# Substitutions in a minibinder against a clostridial C_GCAxxG_C_C family protein

The target was a C_GCAxxG_C_C family protein from Clostridia.

Target sequence: MGKHEETQEKALNYFNSGYNCCESVVLAVCDQLGVDKELPLKIATPFGSGMSRNGSNCGALNAAFICMGMVKGRKTNEDSRDDSYLPADKVFGKFKEKYGTSCCYDITGINLRDPEEVAKKKDWMHNELCGPLVKQVTQWVMEEINKK

Starting binder sequence: SFDFLDGFSKPELEELLAELTELFRYVAAKDEEAEAEARELEEAGKEEDKERIAELKAEIRIYHKMSRAIRPMVQAVLQALAEQ

Computed backbone of the complex, before any changes:
């Protein structure tokens, strides 16, 4: 199993064990990079579930931006923003091209603040849509992080 | 809109969901195959592969469009099932 495939499976395993989509991608990438997960996990939490169940920006996409920041973010305001903006933008573009939108509600069709709707719809969305999406975003993140 | 779903029974909606799920998975598998080949060719970096890479990328965009079209159909069926 290749390095990217292992990381994708780690992200899916986190997602299936109760972490949200943002946390799952961040944790898997941290594992692959060998970096401490405590602070990145805490930061990732409210960016999941379409940003705290607002159905807004996809949590996995938010995770891609967090991960680009961890690896390529500025150390001071004198460094170029482009070091992280360019690879983050490539992931954003691939995401929009594949899924058509960055919006969790548009992707899933679920109002995450309606417990009955969640209970009835979440299994298909988790297993058939968001799980594969978490793996896909993880792959794009690792591709950008590993570019020479 | 998928208003015609209003006339379907729960078993009929469940069957439709299964069929749409199978189609969604099939398209995803085709997409994955094409993307894997494109990545391999891009990593090799050979000039003779540039036309094939472009063909694969065009094919991939079609698979993405198909997946995006199936998604609201599934959402509508899930909504109709939830209303049963």
């Amino acid at each position: 199993m290749g390095k990217h495939e292992e990381t994708q499976e780690k992200a899916l395993n986190y997602f299936n064990s109760g972490y949200n989509c943002c946390e799952s991608v961040v944790l898997a990438v941290c594992d692959q990079l060998g970096v401490d997960k405590e602070l990145p996990l805490k930061i990732a939490t409210p960016f999941g579930s379409g940003m705290s169940r607002n159905g807004s920006n996809c949590g996995a996409l938010n995770a891609a931006f967090i991960c680009m920041g961890m690896v390529k973010g500025r150390k001071t305001n004198e460094d170029s923003r482009d070091d992280s903006y360019l690879p983050a933008d490539k992931v954003f573009g691939k995401f929009k091209e594949k899924y058509g939108t960055s919006c969790c509600y548009d992707i899933t069709g679920i109002n995450l603040r309606d417990p009955e709707e969640v209970a009835k719809k979440k299994d298909w969305m988790h297993n058939e849509l968001c799980g594969p999406l978490v793996k896909q975003v993880t792959q794009w993140v690792m591709e950008e992080i590993n570019k020479k | 809109s998928f208003d015609f779903l209003d006339g379907f029974s729960k078993p009929e909606l469940e069957e439709l969901l299964a069929e749409l799920t199978e189609l969604f998975r099939y398209v995803a598998a085709k997409d994955e195959e094409a993307e894997a080949e494109a990545r391999e060719l891009e990593e090799a970096g050979k000039e003779e592969d540039k036309e094939r890479i472009a063909e694969l990328k065009a094919e991939i965009r079609i698979y993405h469009k198909m997946s995006r079209a199936i998604r609201p159909m599934v959402q509508a069926v899930l909504q109709a099932l939830a209303e049963q």

All structures and changes in binding described here were predicted by computation, and none was observed experimentally.

## Step 1: leucine 17 to alanine, valine 74 to isoleucine

This pair of substitutions was expected to hurt the starting binder and was not kept. In the binder's second helix, Leu17 had grazed target Trp124, a touch lost with the shorter alanine. In the third helix, Ile74 lay against that tryptophan as valine had, so its extra carbon found no new partner.

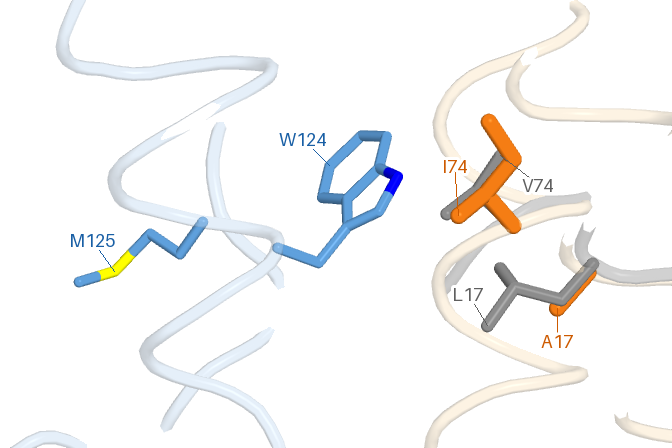
Binder substitutions valine 74 to isoleucine and leucine 17 to alanine are shown near Trp124 and Met125, with old side chains gray, new ones orange and target residues blue. Each close-up shows one of several predicted models, with close polar atoms joined by dashes; only those that persist from model to model count as bonds in the text.

## Step 2: leucine 17 to phenylalanine, valine 74 to alanine, leucine 78 to asparagine

By the model, this variant was less likely to bind than the start. Phe17 and Ala74 both met target Trp124, but Asn78 only skimmed the Lys121 and Trp124 side chains against which leucine had rested. A polar amide probably covered that largely nonpolar surface poorly, although the other substitutions may have contributed.

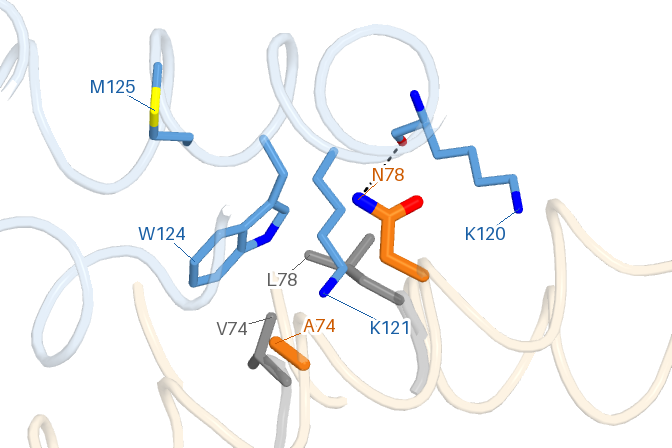
Leucine 78 to asparagine and valine 74 to alanine are shown with target Lys120, Lys121, Trp124 and Met125.

## Step 3: phenylalanine 24 to methionine, arginine 39 to proline

These changes were also expected to hurt. Met24 kept the contact with target Trp124, though without an aromatic face. Pro39 lost arginine's faint contacts with target Gln139 and Glu143 and, lacking a backbone amide hydrogen, may have strained the second helix.

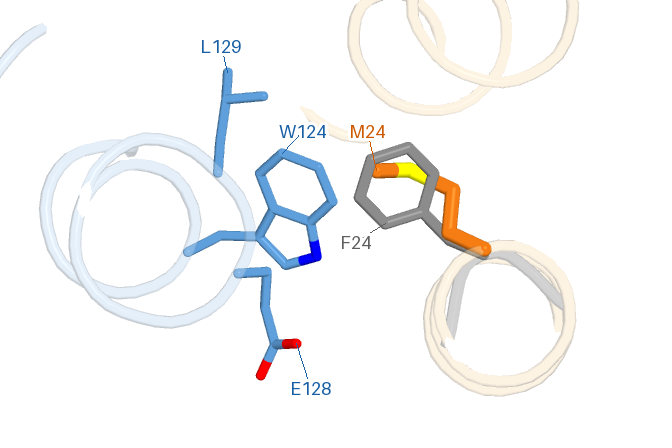
Phenylalanine 24 to methionine is shown with target Trp124, Glu128 and Leu129.

## Step 4: arginine 39 to serine, arginine 61 to lysine, alanine 82 to valine

Together these substitutions were expected to help, and the variant became the best design so far. Near the end of the third helix, Ala82 had touched target Lys120 and made a backbone hydrogen bond to it. Valine gave up the bond but nestled against Glu116, Lys120 and Lys121, whose carbon chains offer nonpolar surface beneath their charged tips. That wider contact was the likeliest benefit, since Ser39 had no lasting partner and Lys61, like arginine, only brushed target Glu97.

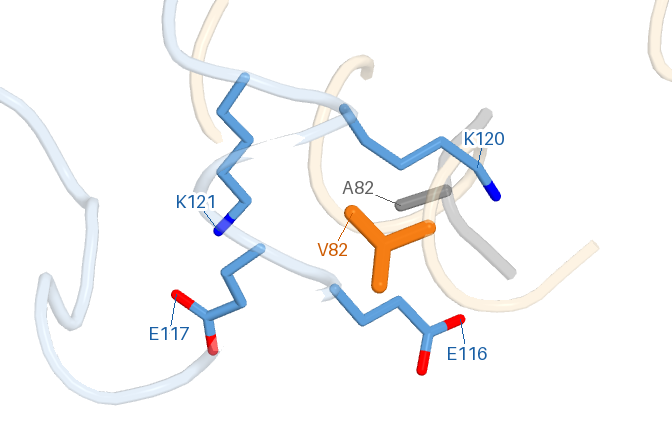
Alanine 82 to valine is shown with target Glu116, Glu117, Lys120 and Lys121.

## Step 5: histidine 64 to asparagine, valine 74 to isoleucine

The model made this variant less likely to bind than the step 4 design. His64 had hydrogen-bonded to target Glu97 and leaned on Lys98, whereas the shorter asparagine kept only the lysine. Ile74 again met target Trp124. A new salt bridge from binder Glu35 to Lys98 was apparently too little compensation.

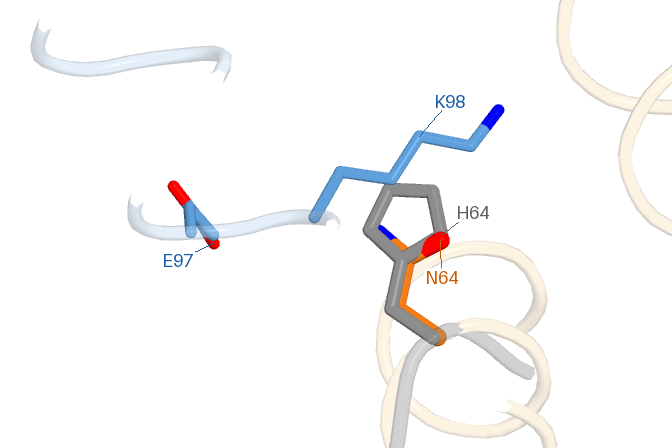
Histidine 64 to asparagine is shown with target Glu97 and Lys98.

## Step 6: arginine 25 to phenylalanine, glutamine 79 to leucine

This pair was expected to hurt considerably. Phe25 lay against target Glu128 but could not replace arginine's salt bridge, and Leu79 could not make glutamine's hydrogen bond to target Lys121. Binder Val82 also lost touch with target Glu116. Nonpolar side chains seemed poor replacements for the partners of these charged groups.

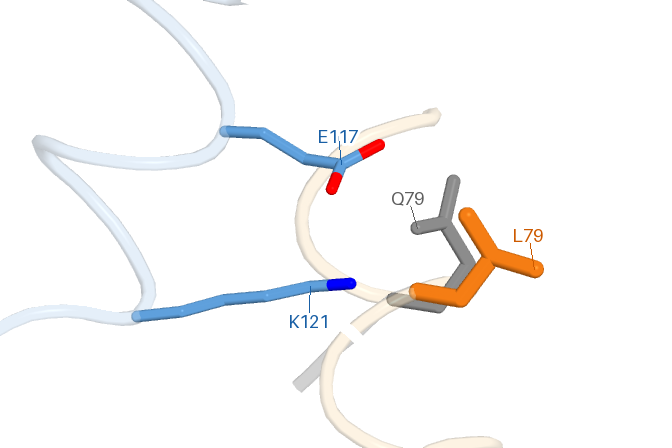
Glutamine 79 to leucine is shown with target Glu117 and Lys121.

## Step 7: glutamate 35 to aspartate, glutamate 43 to aspartate, histidine 64 to glutamine

Binding became less likely, by the model. The shorter acids lost only marginal contacts. Gln64, like asparagine before it, touched target Lys98 but made no hydrogen bond to Glu97, suggesting that neither amide reproduced the geometry of the histidine ring.

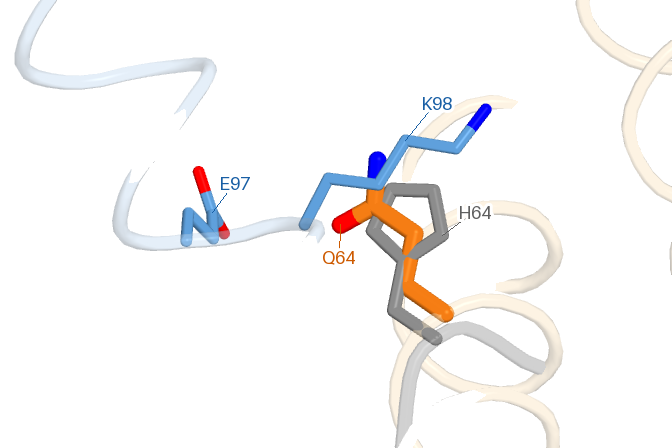
Histidine 64 to glutamine is shown with target Glu97 and Lys98.

## Step 8: lysine 61 to arginine, serine 67 to alanine, arginine 68 to isoleucine

These substitutions were expected to make little difference, and the step 4 design stayed in place. Ile68 lost arginine's hydrogen bond to the backbone of target Glu97 but still lay along Lys98 and Tyr99 and added Gly100, so packing may have made up for the bond. Position 61 still grazed Glu97, and position 67 had no stable partner either way.

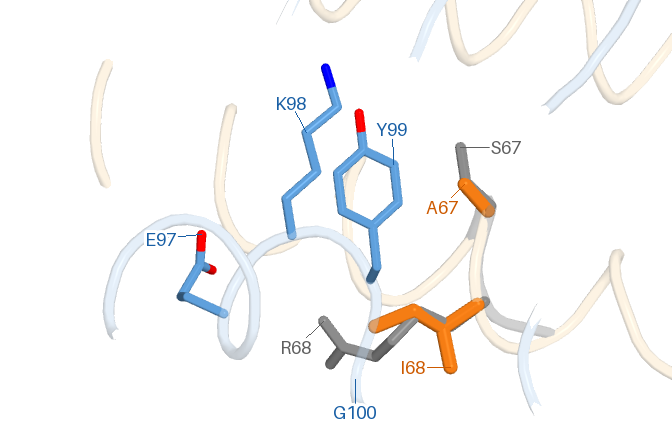
Arginine 68 to isoleucine and serine 67 to alanine are shown with target Glu97, Lys98, Tyr99 and Gly100.

## Step 9: glutamate 43 to arginine, leucine 78 to aspartate

The model rated this variant much less likely to bind. Asp78 touched target Lys121 but lost Trp124, and binder Val82 slipped from target Glu116. Position 43 gave up only a faint contact, so the likelier cause was a short, water-seeking carboxylate replacing leucine beside the tryptophan ring.

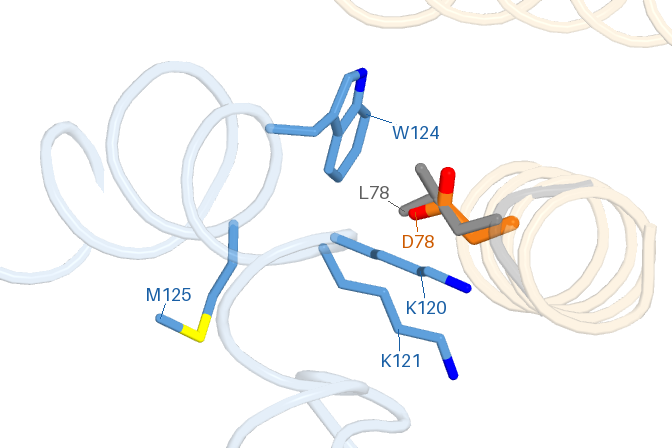
Leucine 78 to aspartate is shown with target Lys120, Lys121, Trp124 and Met125.

## Step 10: phenylalanine 24 to leucine, leucine 78 to isoleucine

Both changes together were expected to hurt badly. Leu24 still met target Trp124, and Ile78 still met Lys121 and Trp124, although binder Val82 lost target Glu116. The contacts hardly explained so large an effect. Losing the aromatic ring, or branching closer to the backbone at 78, may have spoiled the fit.

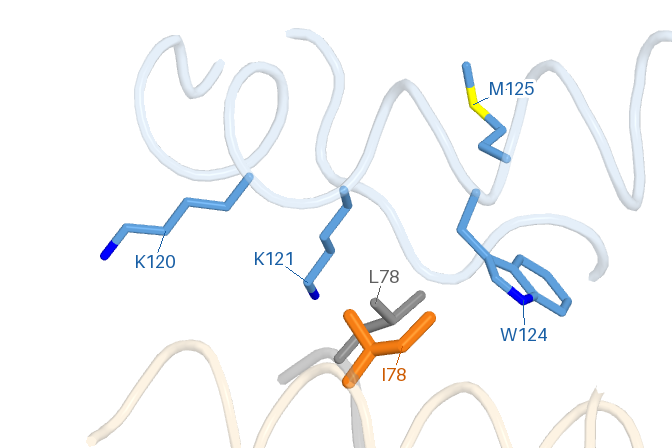
Leucine 78 to isoleucine is shown with target Lys120, Lys121, Trp124 and Met125.

## Step 11: threonine 21 to isoleucine, arginine 68 to lysine, leucine 78 to aspartate

This combination was far less likely to bind, by the model. Lys68 preserved arginine's contacts. Ile21 touched target Trp124 and Glu128 but lacked the hydroxyl through which threonine had hydrogen-bonded to the tryptophan. Asp78 again lost Trp124, which pointed to the aspartate as a cause shared with step 9.

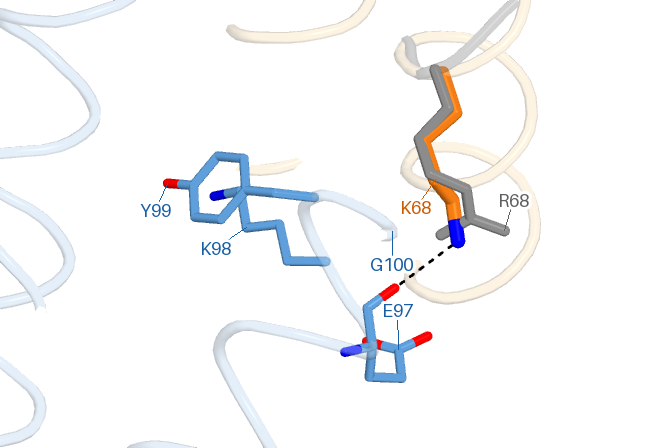
Arginine 68 to lysine is shown with target Glu97, Lys98, Tyr99 and Gly100.

## Step 12: phenylalanine 24 to asparagine, glutamate 35 to aspartate, arginine 71 to histidine

The three substitutions were expected to hurt. Binder Arg71 had hydrogen-bonded to the backbone of target Tyr99 and Ile107 while resting on Ile107 and Leu129. Histidine, probably too short, made neither bond and only skimmed Trp124 and Leu129. Asn24 offered that tryptophan a smaller, polar surface, and Asp35 had no lasting partner.

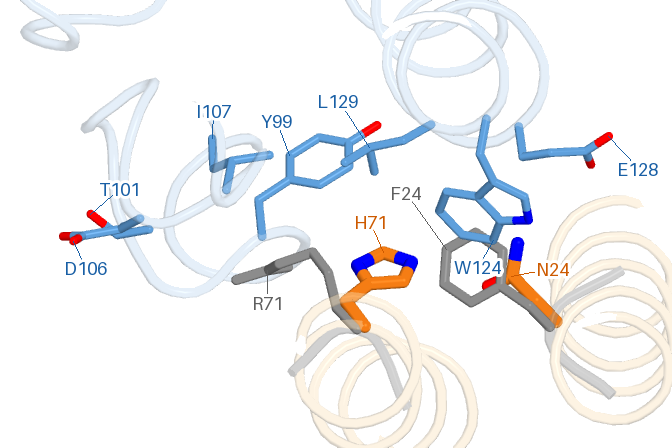
Arginine 71 to histidine and phenylalanine 24 to asparagine are shown with target Tyr99, Ile107, Trp124 and Leu129.

## Step 13: phenylalanine 24 to tyrosine, arginine 71 to lysine

This conservative pair left the design less likely to bind, by the model. Tyr24 stayed against target Trp124. Lys71 kept arginine's packing and its bond to the Ile107 backbone, but bonded to the backbone of target Asp106 instead of Tyr99. Arginine's broad guanidinium may have bridged the site better, though tyrosine's added hydroxyl could also have mattered.

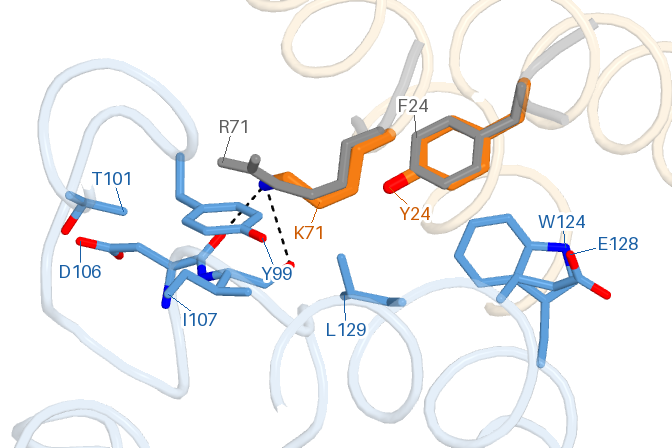
Arginine 71 to lysine and phenylalanine 24 to tyrosine are shown with target Tyr99, Asp106, Ile107 and Trp124.

## Step 14: threonine 21 to valine, arginine 25 to asparagine, leucine 78 to phenylalanine

These changes were expected to hurt severely. Val21 lost the hydrogen bond to target Trp124, and Asn25 lost the salt bridge to Glu128. Phe78 kept leucine's partners, but binder Val82 parted from target Glu116, as in the other large setbacks. The share of each substitution could not be separated.

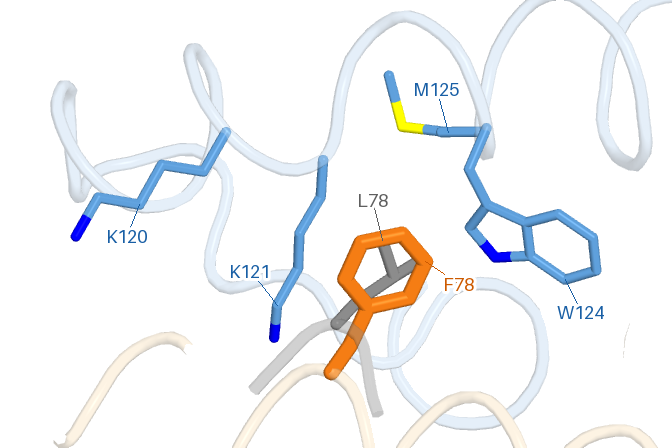
Leucine 78 to phenylalanine is shown with target Lys120, Lys121, Trp124 and Met125.

## Step 15: glutamate 15 to isoleucine, valine 82 to alanine

By the model, binding was less likely than for the step 4 design. Ala82 recovered its backbone hydrogen bond to target Lys120 but lost Glu116 and Lys121. Position 15 had no lasting target contact in either form, which supported the inference that valine's wider packing had helped earlier.

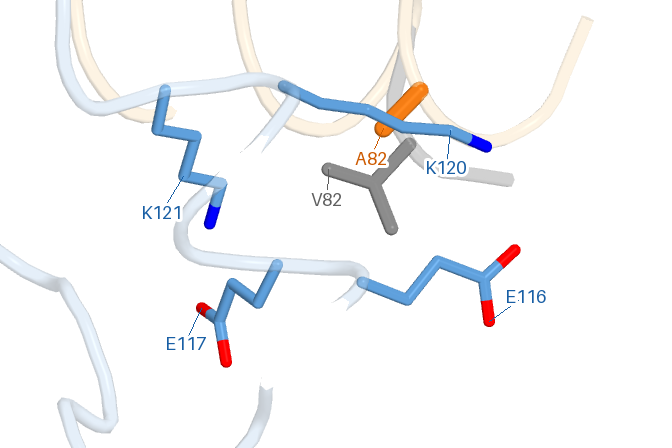
Valine 82 to alanine is shown with target Glu116, Glu117, Lys120 and Lys121.

## Step 16: aspartate 6 to tyrosine, proline 72 to lysine

This pair was expected to help, and it was carried forward in the best design so far. Pro72 had made no stable contact, whereas lysine hydrogen-bonded to the backbone of target Asp106. Removing proline may also have steadied the third helix, where binder Arg68 gained a bond to the backbone of target Lys98. Tyr6, in the first helix, had no steady target contact, so any contribution was probably indirect.

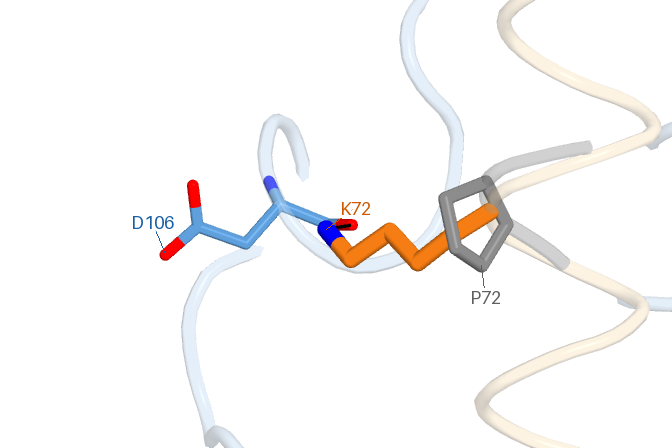
Proline 72 to lysine is shown with target Asp106.

## Step 17: glutamate 59 to glutamine, arginine 68 to isoleucine

The variant was about as likely to bind as the step 16 design, by the model, and was not kept. Gln59, like glutamate, had no lasting partner. Ile68 retained target Tyr99 but lost Gly100 and both backbone bonds, and binder Lys72 lost its bond to Asp106. The contacts did not explain this tolerance, which suggested that these bonds were dispensable.

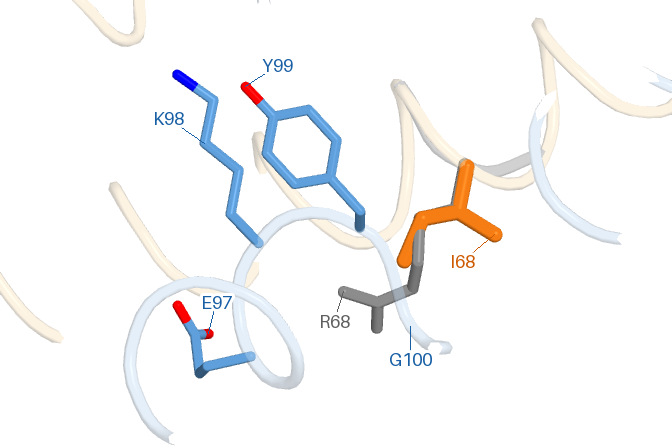
Arginine 68 to isoleucine is shown with target Glu97, Lys98, Tyr99 and Gly100.

## What the predictions favored

The best design overall came from step 16. It carried Tyr6, Ser39, Lys61, Lys72 and Val82, had a confidently modelled interface, and was predicted to be more likely to bind than the start.

Final binder sequence: SFDFLYGFSKPELEELLAELTELFRYVAAKDEEAEAEASELEEAGKEEDKERIAELKAEIKIYHKMSRAIRKMVQAVLQALVEQ

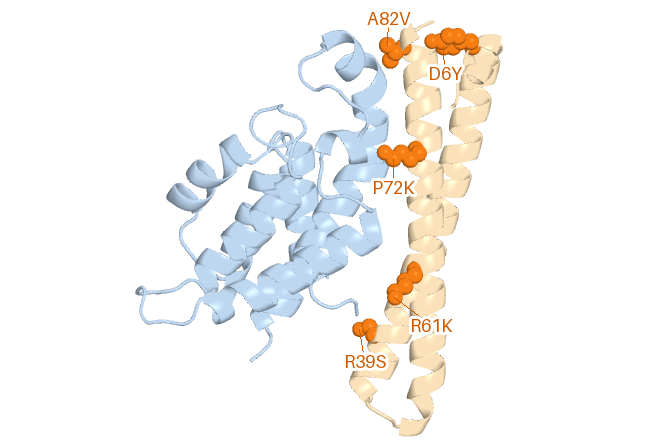
The final complex is shown with the target pale blue, the binder pale orange and side chains that differ from the start as orange spheres.

Because substitutions came in groups, each preference remained an inference. Around target Trp124 and Lys121, the predictions favored nonpolar side chains of particular shapes: binder Phe24, Val74 and Leu78, with Val82 extending the contact to target Glu116 and Lys120. Every variant that replaced Phe24 or Leu78 was expected to hurt, even with similar chemistry.

Around that patch they favored polar partners of the right reach: binder Thr21 for target Trp124, Arg25 for Glu128, His64 for Glu97, Gln79 for Lys121, and Arg71 for the backbone of Tyr99 and Ile107. Binder Asp31, salt-bridged to target Lys98, and Gln75, bonded to the backbone around Ile107, were never varied. Position 68 tolerated isoleucine, and lysine appeared preferable to proline at 72.

The predictions argued against stripping those polar partners of their bonding groups, shortening Arg71, shrinking Val82 and, especially, placing aspartate at position 78 beside the target's tryptophan.